Researcher: The surface this antibody Fv covers runs from a helix across the neighbouring strands of its target, the copper chaperone CopZ from Cytophagales.

The target sequence is: MLMELLKFKTNLTSEENVATVTPMLDKKENISQWNVDTDDADHILSITGNDVDPQQVENLLQEAGFSAELLQVIGMGGSDL

The starting binder is: VH: QVQLQESGPGLVKPSETLSLTCTVSGFPVSESKWHWVRQAPGKGLEWLGVIDYDGDTTYNTPFTSRLTISVDTSKNQFSLKLSSVTAADTAVYYCAREYQGYFDHWGQGTLVTVSS VL: EIVLTQSPDFQSVTPKEKVTITCRASQSLAKFLHWYQQKPDQSPKLLIKHASTLNSGIPSRFSGSGSGTDFTLTINSLEAEDAATYYCQQESKGRSTFGQGTKLEIK

The predicted pose of the binder on its target:
Amino acid sequence: MLMELLKFKTNLTSEENVATVTPMLDKKENISQWNVDTDDADHILSITGNDVDPQQVENLLQEAGFSAELLQVIGMGGSDL
Amino acid sequence: QVQLQESGPGLVKPSETLSLTCTVSGFPVSESKWHWVRQAPGKGLEWLGVIDYDGDTTYNTPFTSRLTISVDTSKNQFSLKLSSVTAADTAVYYCAREYQGYFDHWGQGTLVTVSS
Amino acid sequence: EIVLTQSPDFQSVTPKEKVTITCRASQSLAKFLHWYQQKPDQSPKLLIKHASTLNSGIPSRFSGSGSGTDFTLTINSLEAEDAATYYCQQESKGRSTFGQGTKLEIK
């Protein structure tokens, strides 16, 4: 399985905003790690995982009242999980 | 502002259950993920497990049969029980709060000695 | 299980020198690796988060670099107070692991 790093621009501007989306992201079984840089001007959400569908992430944030725009998908090369 | 404090007996007999509590102040225990980490004397840090905001737990593999982590929201505490202890379980036990994969707050640690 | 292997296990160091400590992961972590400092009889203290972001209040002589499987903690111009044990840590799918630690002592 190929691991990928996905980066999204978001409007998650605070720790409270991140807390709102945290259960939804933590429950995605194909997401291995994620973080939000709330101090960055673009509030980048970074996600690693296998076969992560960017549209599903965008939908997740929208359902919570936020937005996400895919900026980049980077292959990470294979290794055991 | 957020503070964590471990408490519990410092001496536990072999084969008995080690029981510790972490008291959280300055943050609701129901709104984060909480970890237990231990460190045997002279050794490195060993992750034990985590409880999340839904009460779901994940335990480090060697401990799955002996470890229970639980939360008490009314006291703003979370707890560790480790059954059937041996001398190998002698360690300083830390509680910690997770934020985005790293531990941003730690308790001071409490030494638990397993001895007859 | 993701294994983190630190190098060296121990290093005797001289003040004002540059010190590097490495952490190698058994699987790619992208930038999801963190560094802690632990002084004797103290709790670990977060130094670096997400490979290279300095935690608030940490002196700028500390820095982190790397991504994927190879990560480095650097102390530029070591101070005596930096004598401590350093750990790398990662979390993936709710499971955390630590490296075995690197102890720095002052010569």

Modeller: All structures and binding effects here are computed, not measured. Numbering runs sequentially along each chain, rather than by an antibody scheme. Binder residues are marked heavy or light, and each candidate is compared with the parent, the best design so far.

Researcher: Is heavy G101Q a gain, a loss or neutral for binding?

Modeller: Neutral, by prediction, so the parent stays. The glycine in CDR-H3 has no steady target contact. Glutamine hydrogen-bonds to the backbone of target S32 and W34 and rests against Q33. However, light S92 loses target Q33, and heavy E98 sits near the similarly charged target D26. These effects may cancel.

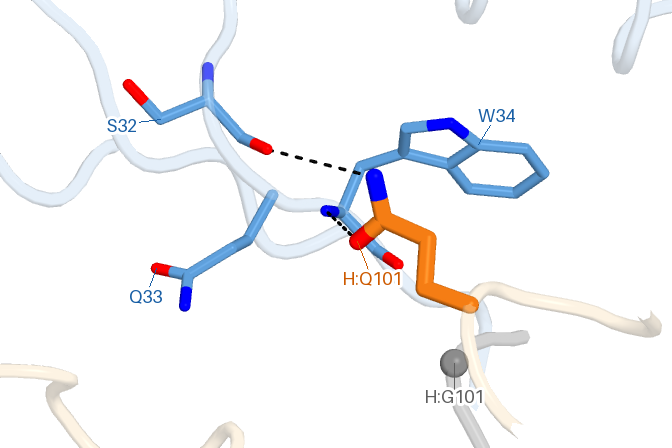
Heavy G101Q is shown with the old residue in gray, the new one in orange, and target S32, Q33 and W34 in blue. In every panel, a dashed line is a polar contact in that particular model; some don't hold up in repeat predictions, and the text doesn't count them.

Researcher: Would heavy Q100N be expected to raise or lower binding?

Modeller: Lower it, most likely. This CDR-H3 glutamine lies against target N35 and hydrogen-bonds to the V36 backbone. The shorter asparagine keeps both interactions and also packs against V36, while target E15 gains a salt bridge to heavy R97 and an acidic neighbour in heavy D104. Perhaps the loop must shift to compensate for the shorter reach.

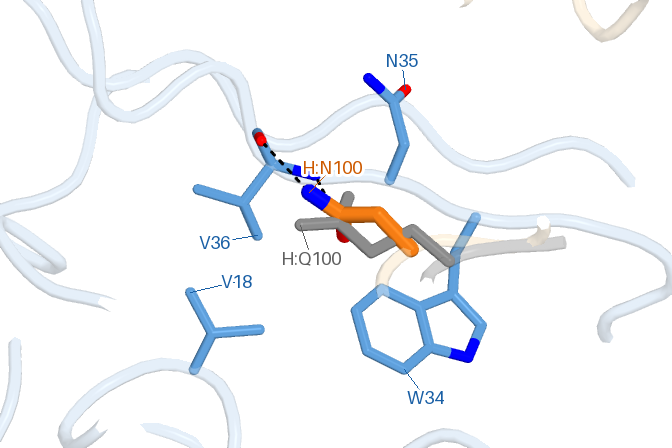
Heavy Q100N is shown with target V18, W34, N35 and V36.

Researcher: With heavy D56T, would the binder hold on more firmly?

Modeller: No, about as firmly in the prediction, and the mutation is not kept. Heavy D52, D54 and D56 in CDR-H2 all form salt bridges with K27 on the target helix. Threonine makes no steady contact, and the neighbouring bridges go too. New contacts may compensate: heavy K33 and Y53 pack against target D26 and K27 respectively, and light E91 gains a backbone hydrogen bond to target Q33.

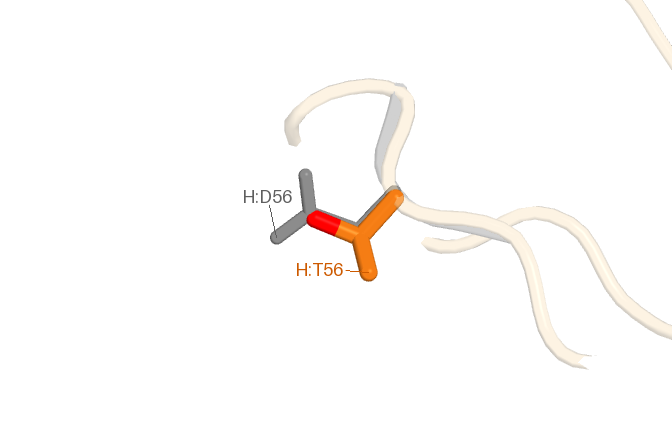
Heavy D56T is shown with the old binder laid onto the new pose and no target residue close enough to draw.

Researcher: Is heavy D54Q predicted to bind more strongly?

Modeller: No, it is predicted to bind more weakly. Neutral glutamine only grazes target K27, where aspartate forms a salt bridge, and heavy D52 loses its bridge as well. This time no new contacts appear, which may explain the cost.

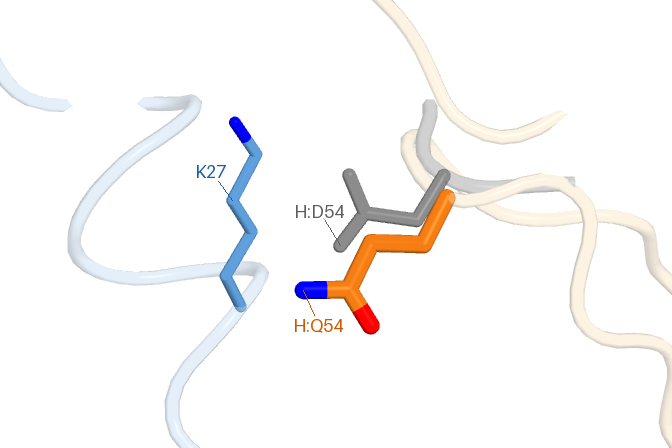
Heavy D54Q is shown with target K27.

Researcher: What happens to affinity with heavy Y53W/D54S?

Modeller: Predicted affinity falls sharply, and the binder has no reliable placement. In the parent, heavy Y53 lies on target T22, P23 and D26 and hydrogen-bonds to D26. Tryptophan is bulkier and lacks the hydroxyl, while serine removes a charge facing target K27. Either mutation, or both, could be responsible.

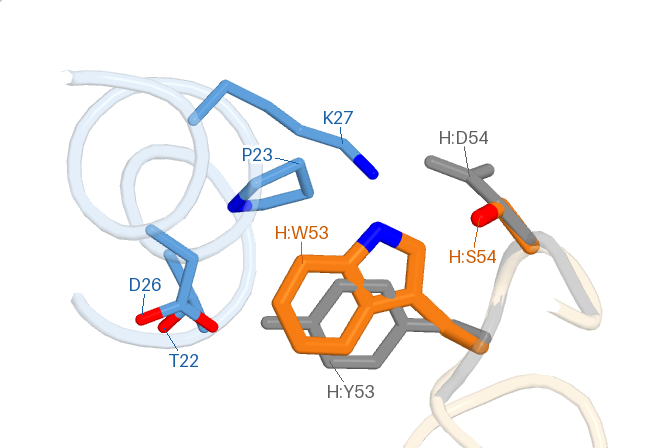
Heavy Y53W/D54S is laid onto the parent's pose beside target T22, P23, D26 and K27.

Researcher: How would you label light F32L: gain, loss or neutral?

Modeller: A large predicted loss. This CDR-L1 phenylalanine spreads across the target strands, touching Q33, W34, N35, S46 and T48. With leucine, no convincing complex emerges. A smaller, branched side chain probably cannot cover that surface as a flat ring does.

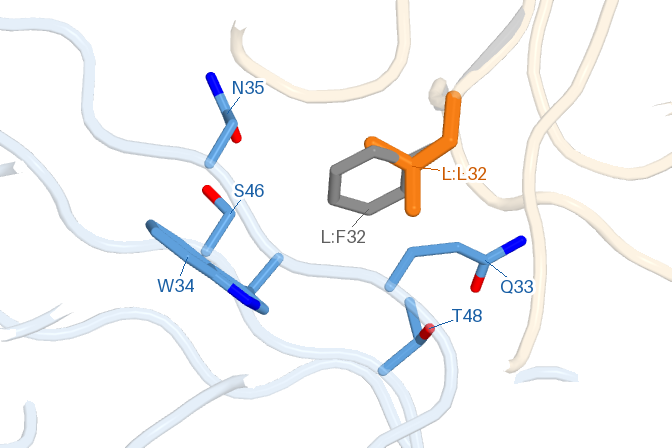
Light F32L is laid onto the parent's pose beside target Q33, W34, N35, S46 and T48.

Researcher: Should heavy K33E raise or lower binding?

Modeller: Lower it greatly, according to the prediction. The lysine in CDR-H1 forms a salt bridge with target D26. Glutamate would set one negative charge against another, a plausible reason why this candidate has no dependable pose.

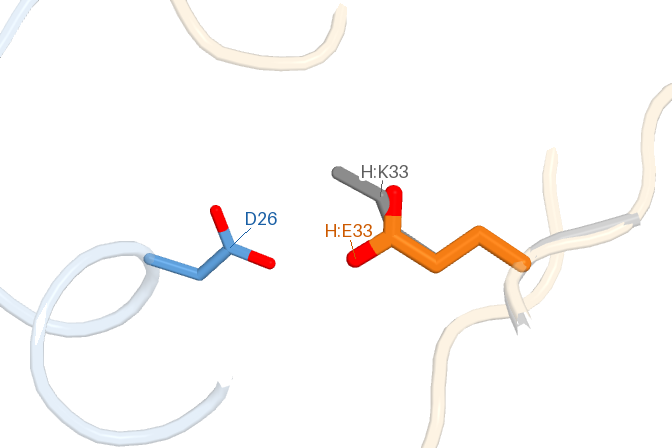
Heavy K33E is laid onto the parent's pose beside target D26.

Researcher: Would heavy D56Y give a firmer hold?

Modeller: No, the modelled hold is less firm. Tyrosine gives up the salt bridge to target K27 without finding a steady contact, and the bridge from heavy D52 also disappears. Unlike threonine here, it brings no new contacts elsewhere, which may be the difference.

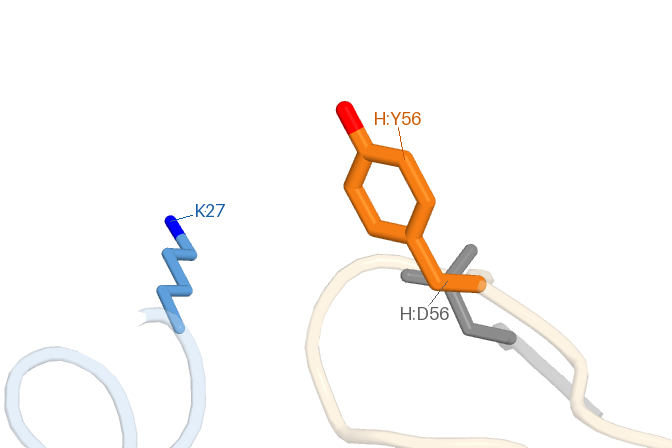
Heavy D56Y is shown with target K27.

Researcher: Is light N55Q/S92F predicted to bind more strongly?

Modeller: Yes, predicted binding is stronger, and this becomes the parent. In CDR-L3, light S92 touches only target Q33, whereas phenylalanine covers M3, S32 and Q33, plausibly burying more nonpolar surface. Light position 55, in CDR-L2, has no steady contact before or after. The ring is the likelier cause, but neither mutation is tested alone.

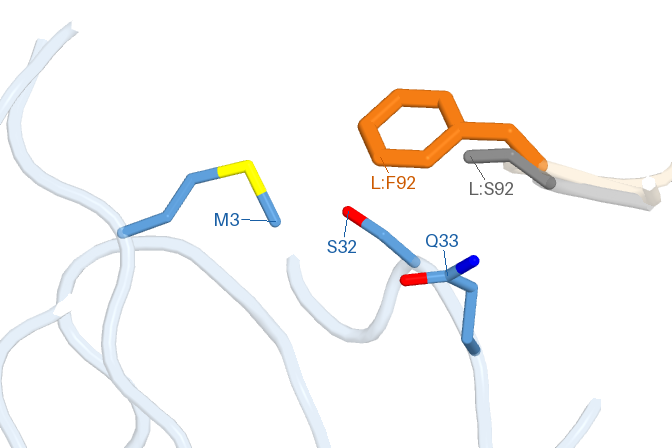
Light S92F is shown with target M3, S32 and Q33.

Researcher: What happens to affinity when heavy G101Q goes into this parent?

Modeller: Computed affinity falls. Unlike glycine, glutamine meets target Q33 and bonds to the W34 backbone, but its earlier bond to target S32 is absent. Heavy Y99 and Q100 gain packing against target V18, while heavy E98 again approaches target D26. That repulsion may now outweigh the additions.

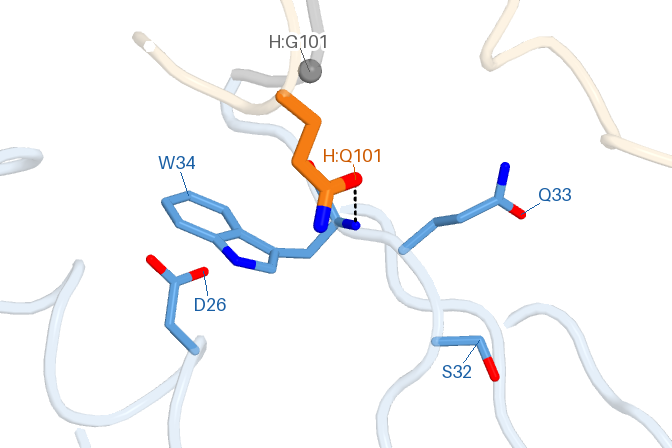
Heavy G101Q is shown with target D26, S32, Q33 and W34.

Researcher: And heavy Q100N on this parent: gain, loss or neutral?

Modeller: A predicted loss again. Asparagine preserves the packing against target N35 and the bond to the V36 backbone, and heavy Y99 picks up target V18. The contacts do not explain the drop, though its recurrence suggests that glutamine's length matters.

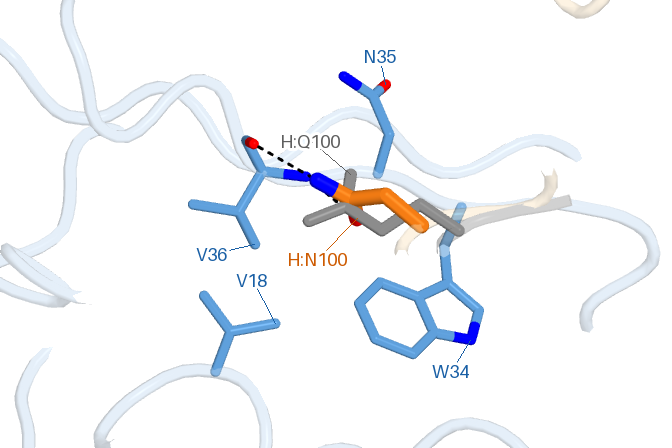
Heavy Q100N is shown with target V18, W34, N35 and V36.

Researcher: Would you expect light S28I/F32I to raise or lower binding?

Modeller: I would expect much lower binding. The parent's light S28 touches target L81, and light F32 covers the strands, but the candidate cannot be placed with confidence. Losing the ring is a reasonable suspect, given the leucine result, although light S28I may contribute.

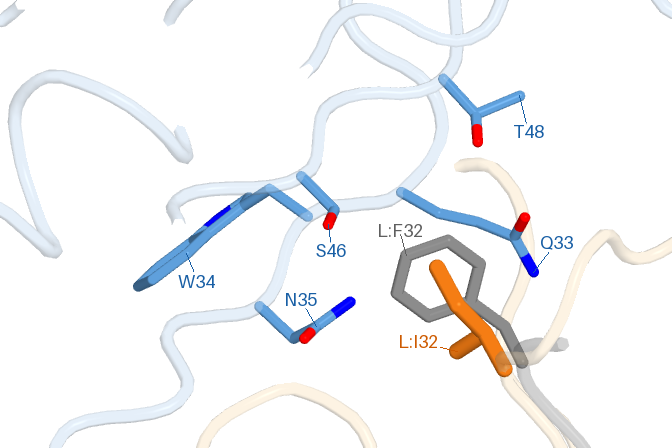
Light F32I is laid onto the parent's pose beside target Q33, W34, N35, S46 and T48.

Researcher: Would the binder hold more firmly with heavy K33E/light A30T?

Modeller: No, far less firmly in the prediction, with no trustworthy pose. The charge reversal facing target D26 is already damaging alone in the earlier parent, so it may suffice here. Light A30 only brushes target T48 and M76 in this parent, and threonine's own effect cannot be separated.

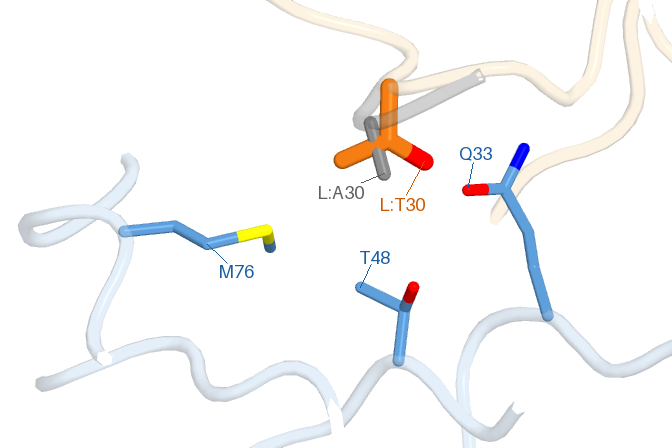
Light A30T is laid onto the parent's pose beside target Q33, T48 and M76.

Researcher: Is light E91N predicted to bind more strongly?

Modeller: Yes, it is, and it becomes the parent. The CDR-L3 glutamate has a backbone hydrogen bond to target Q33, while asparagine just skims S32. Heavy Y99 gains a hydrogen bond to target E15, and heavy Q100 settles against target W34. Yet the salt bridges from heavy K33 and D52 drop out, as does the contact of heavy Y53 with target T22. Removing a charge near an acidic target may help, but these mixed changes give no clear explanation.

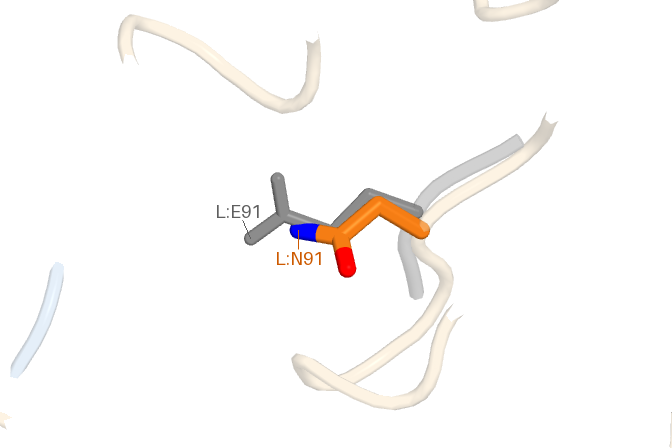
Light E91N is shown with no target residue close enough to draw.

Researcher: What does heavy Q100N/light A30F do to affinity?

Modeller: Modelled affinity falls steeply. Heavy N100 retains target N35 and V36 but loses W34. Light F30 trades alanine's contact with target M76 for M3, E4, L5 and T48. Heavy Y53 regains target T22, while heavy Y99 loses its bond to target E15. Heavy Q100N is unfavorable alone in earlier parents, so the ring's share is uncertain, but its wider contact does not rescue the pair.

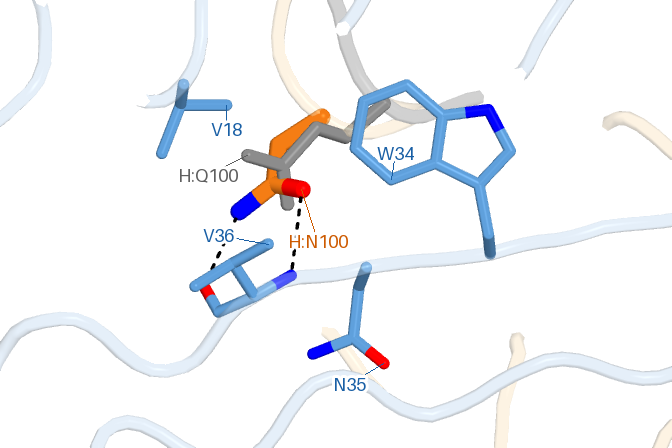
Heavy Q100N is shown with target V18, W34, N35 and V36.

Researcher: Is light K31H a gain, a loss or neutral?

Modeller: A predicted gain, and it is carried forward. Both lysine and histidine at this CDR-L1 position hydrogen-bond to target N35, so the contacts alone do not account for it. Histidine is less flexible and mostly uncharged, and may make that bond at a lower cost.

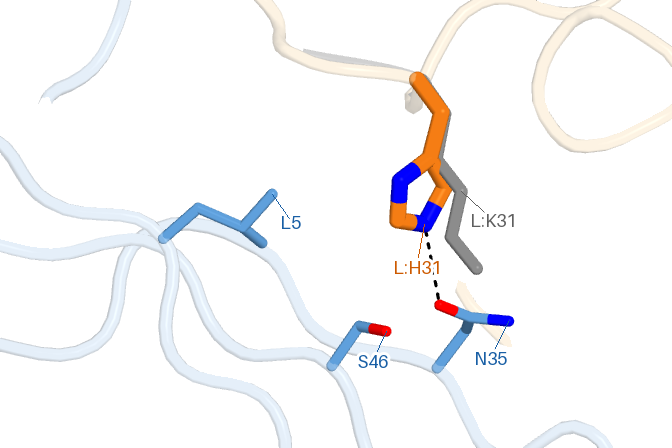
Light K31H is shown with target L5, N35 and S46.

Researcher: Would light L29F be expected to raise or lower binding?

Modeller: Lower it, most likely. Leucine and phenylalanine both make only glancing contact with target Q33 and M76, leaving no clear cause at the interface. The larger ring might disturb the shape of CDR-L1.

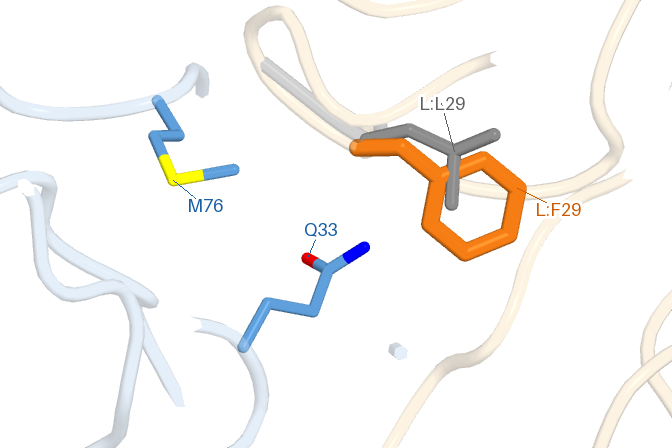
Light L29F is shown with target Q33 and M76.

Researcher: Which design comes out best overall?

Modeller: The one carrying light K31H/N55Q/E91N/S92F, with the heavy chain unchanged. It is predicted to bind far better than the start. Its interface is modelled with confidence and again includes the salt bridges from heavy K33 and D52.

Its sequence is: VH: QVQLQESGPGLVKPSETLSLTCTVSGFPVSESKWHWVRQAPGKGLEWLGVIDYDGDTTYNTPFTSRLTISVDTSKNQFSLKLSSVTAADTAVYYCAREYQGYFDHWGQGTLVTVSS VL: EIVLTQSPDFQSVTPKEKVTITCRASQSLAHFLHWYQQKPDQSPKLLIKHASTLQSGIPSRFSGSGSGTDFTLTINSLEAEDAATYYCQQNFKGRSTFGQGTKLEIK

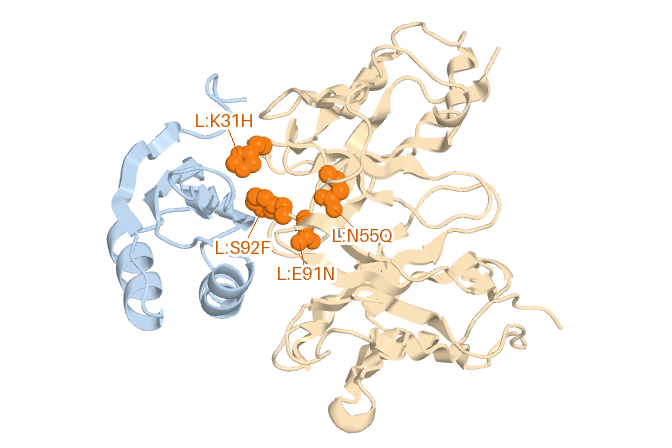
The final complex is shown with the target in pale blue, the binder in pale orange, and side chains that differ from the start as orange spheres.

Researcher: What does this target want from a binder?

Modeller: On the strands, the predictions favor aromatic packing with neutral polar residues around it. Light F32 covers target Q33 to N35, S46 and T48, and light F92, introduced alongside light N55Q, reaches target M3. Heavy Q100 bonds to the target V36 backbone, light H31 and H50 bond to target N35, and light K93 pairs backbone to backbone with target S32. Asparagine is preferred to glutamate at light 91.

On the helix, they favor complementary charges: heavy K33 facing target D26, and heavy D52, D54 and D56 around target K27, with heavy Y53 lying alongside. Heavy 56 tolerates threonine, but not tyrosine.

They argue against an acid at heavy 33, an aliphatic replacement for light F32, glutamine at heavy 54, shortening heavy Q100 or enlarging light L29. Heavy 101 does at least as well with glycine as with glutamine, so extra contacts alone need not improve predicted binding.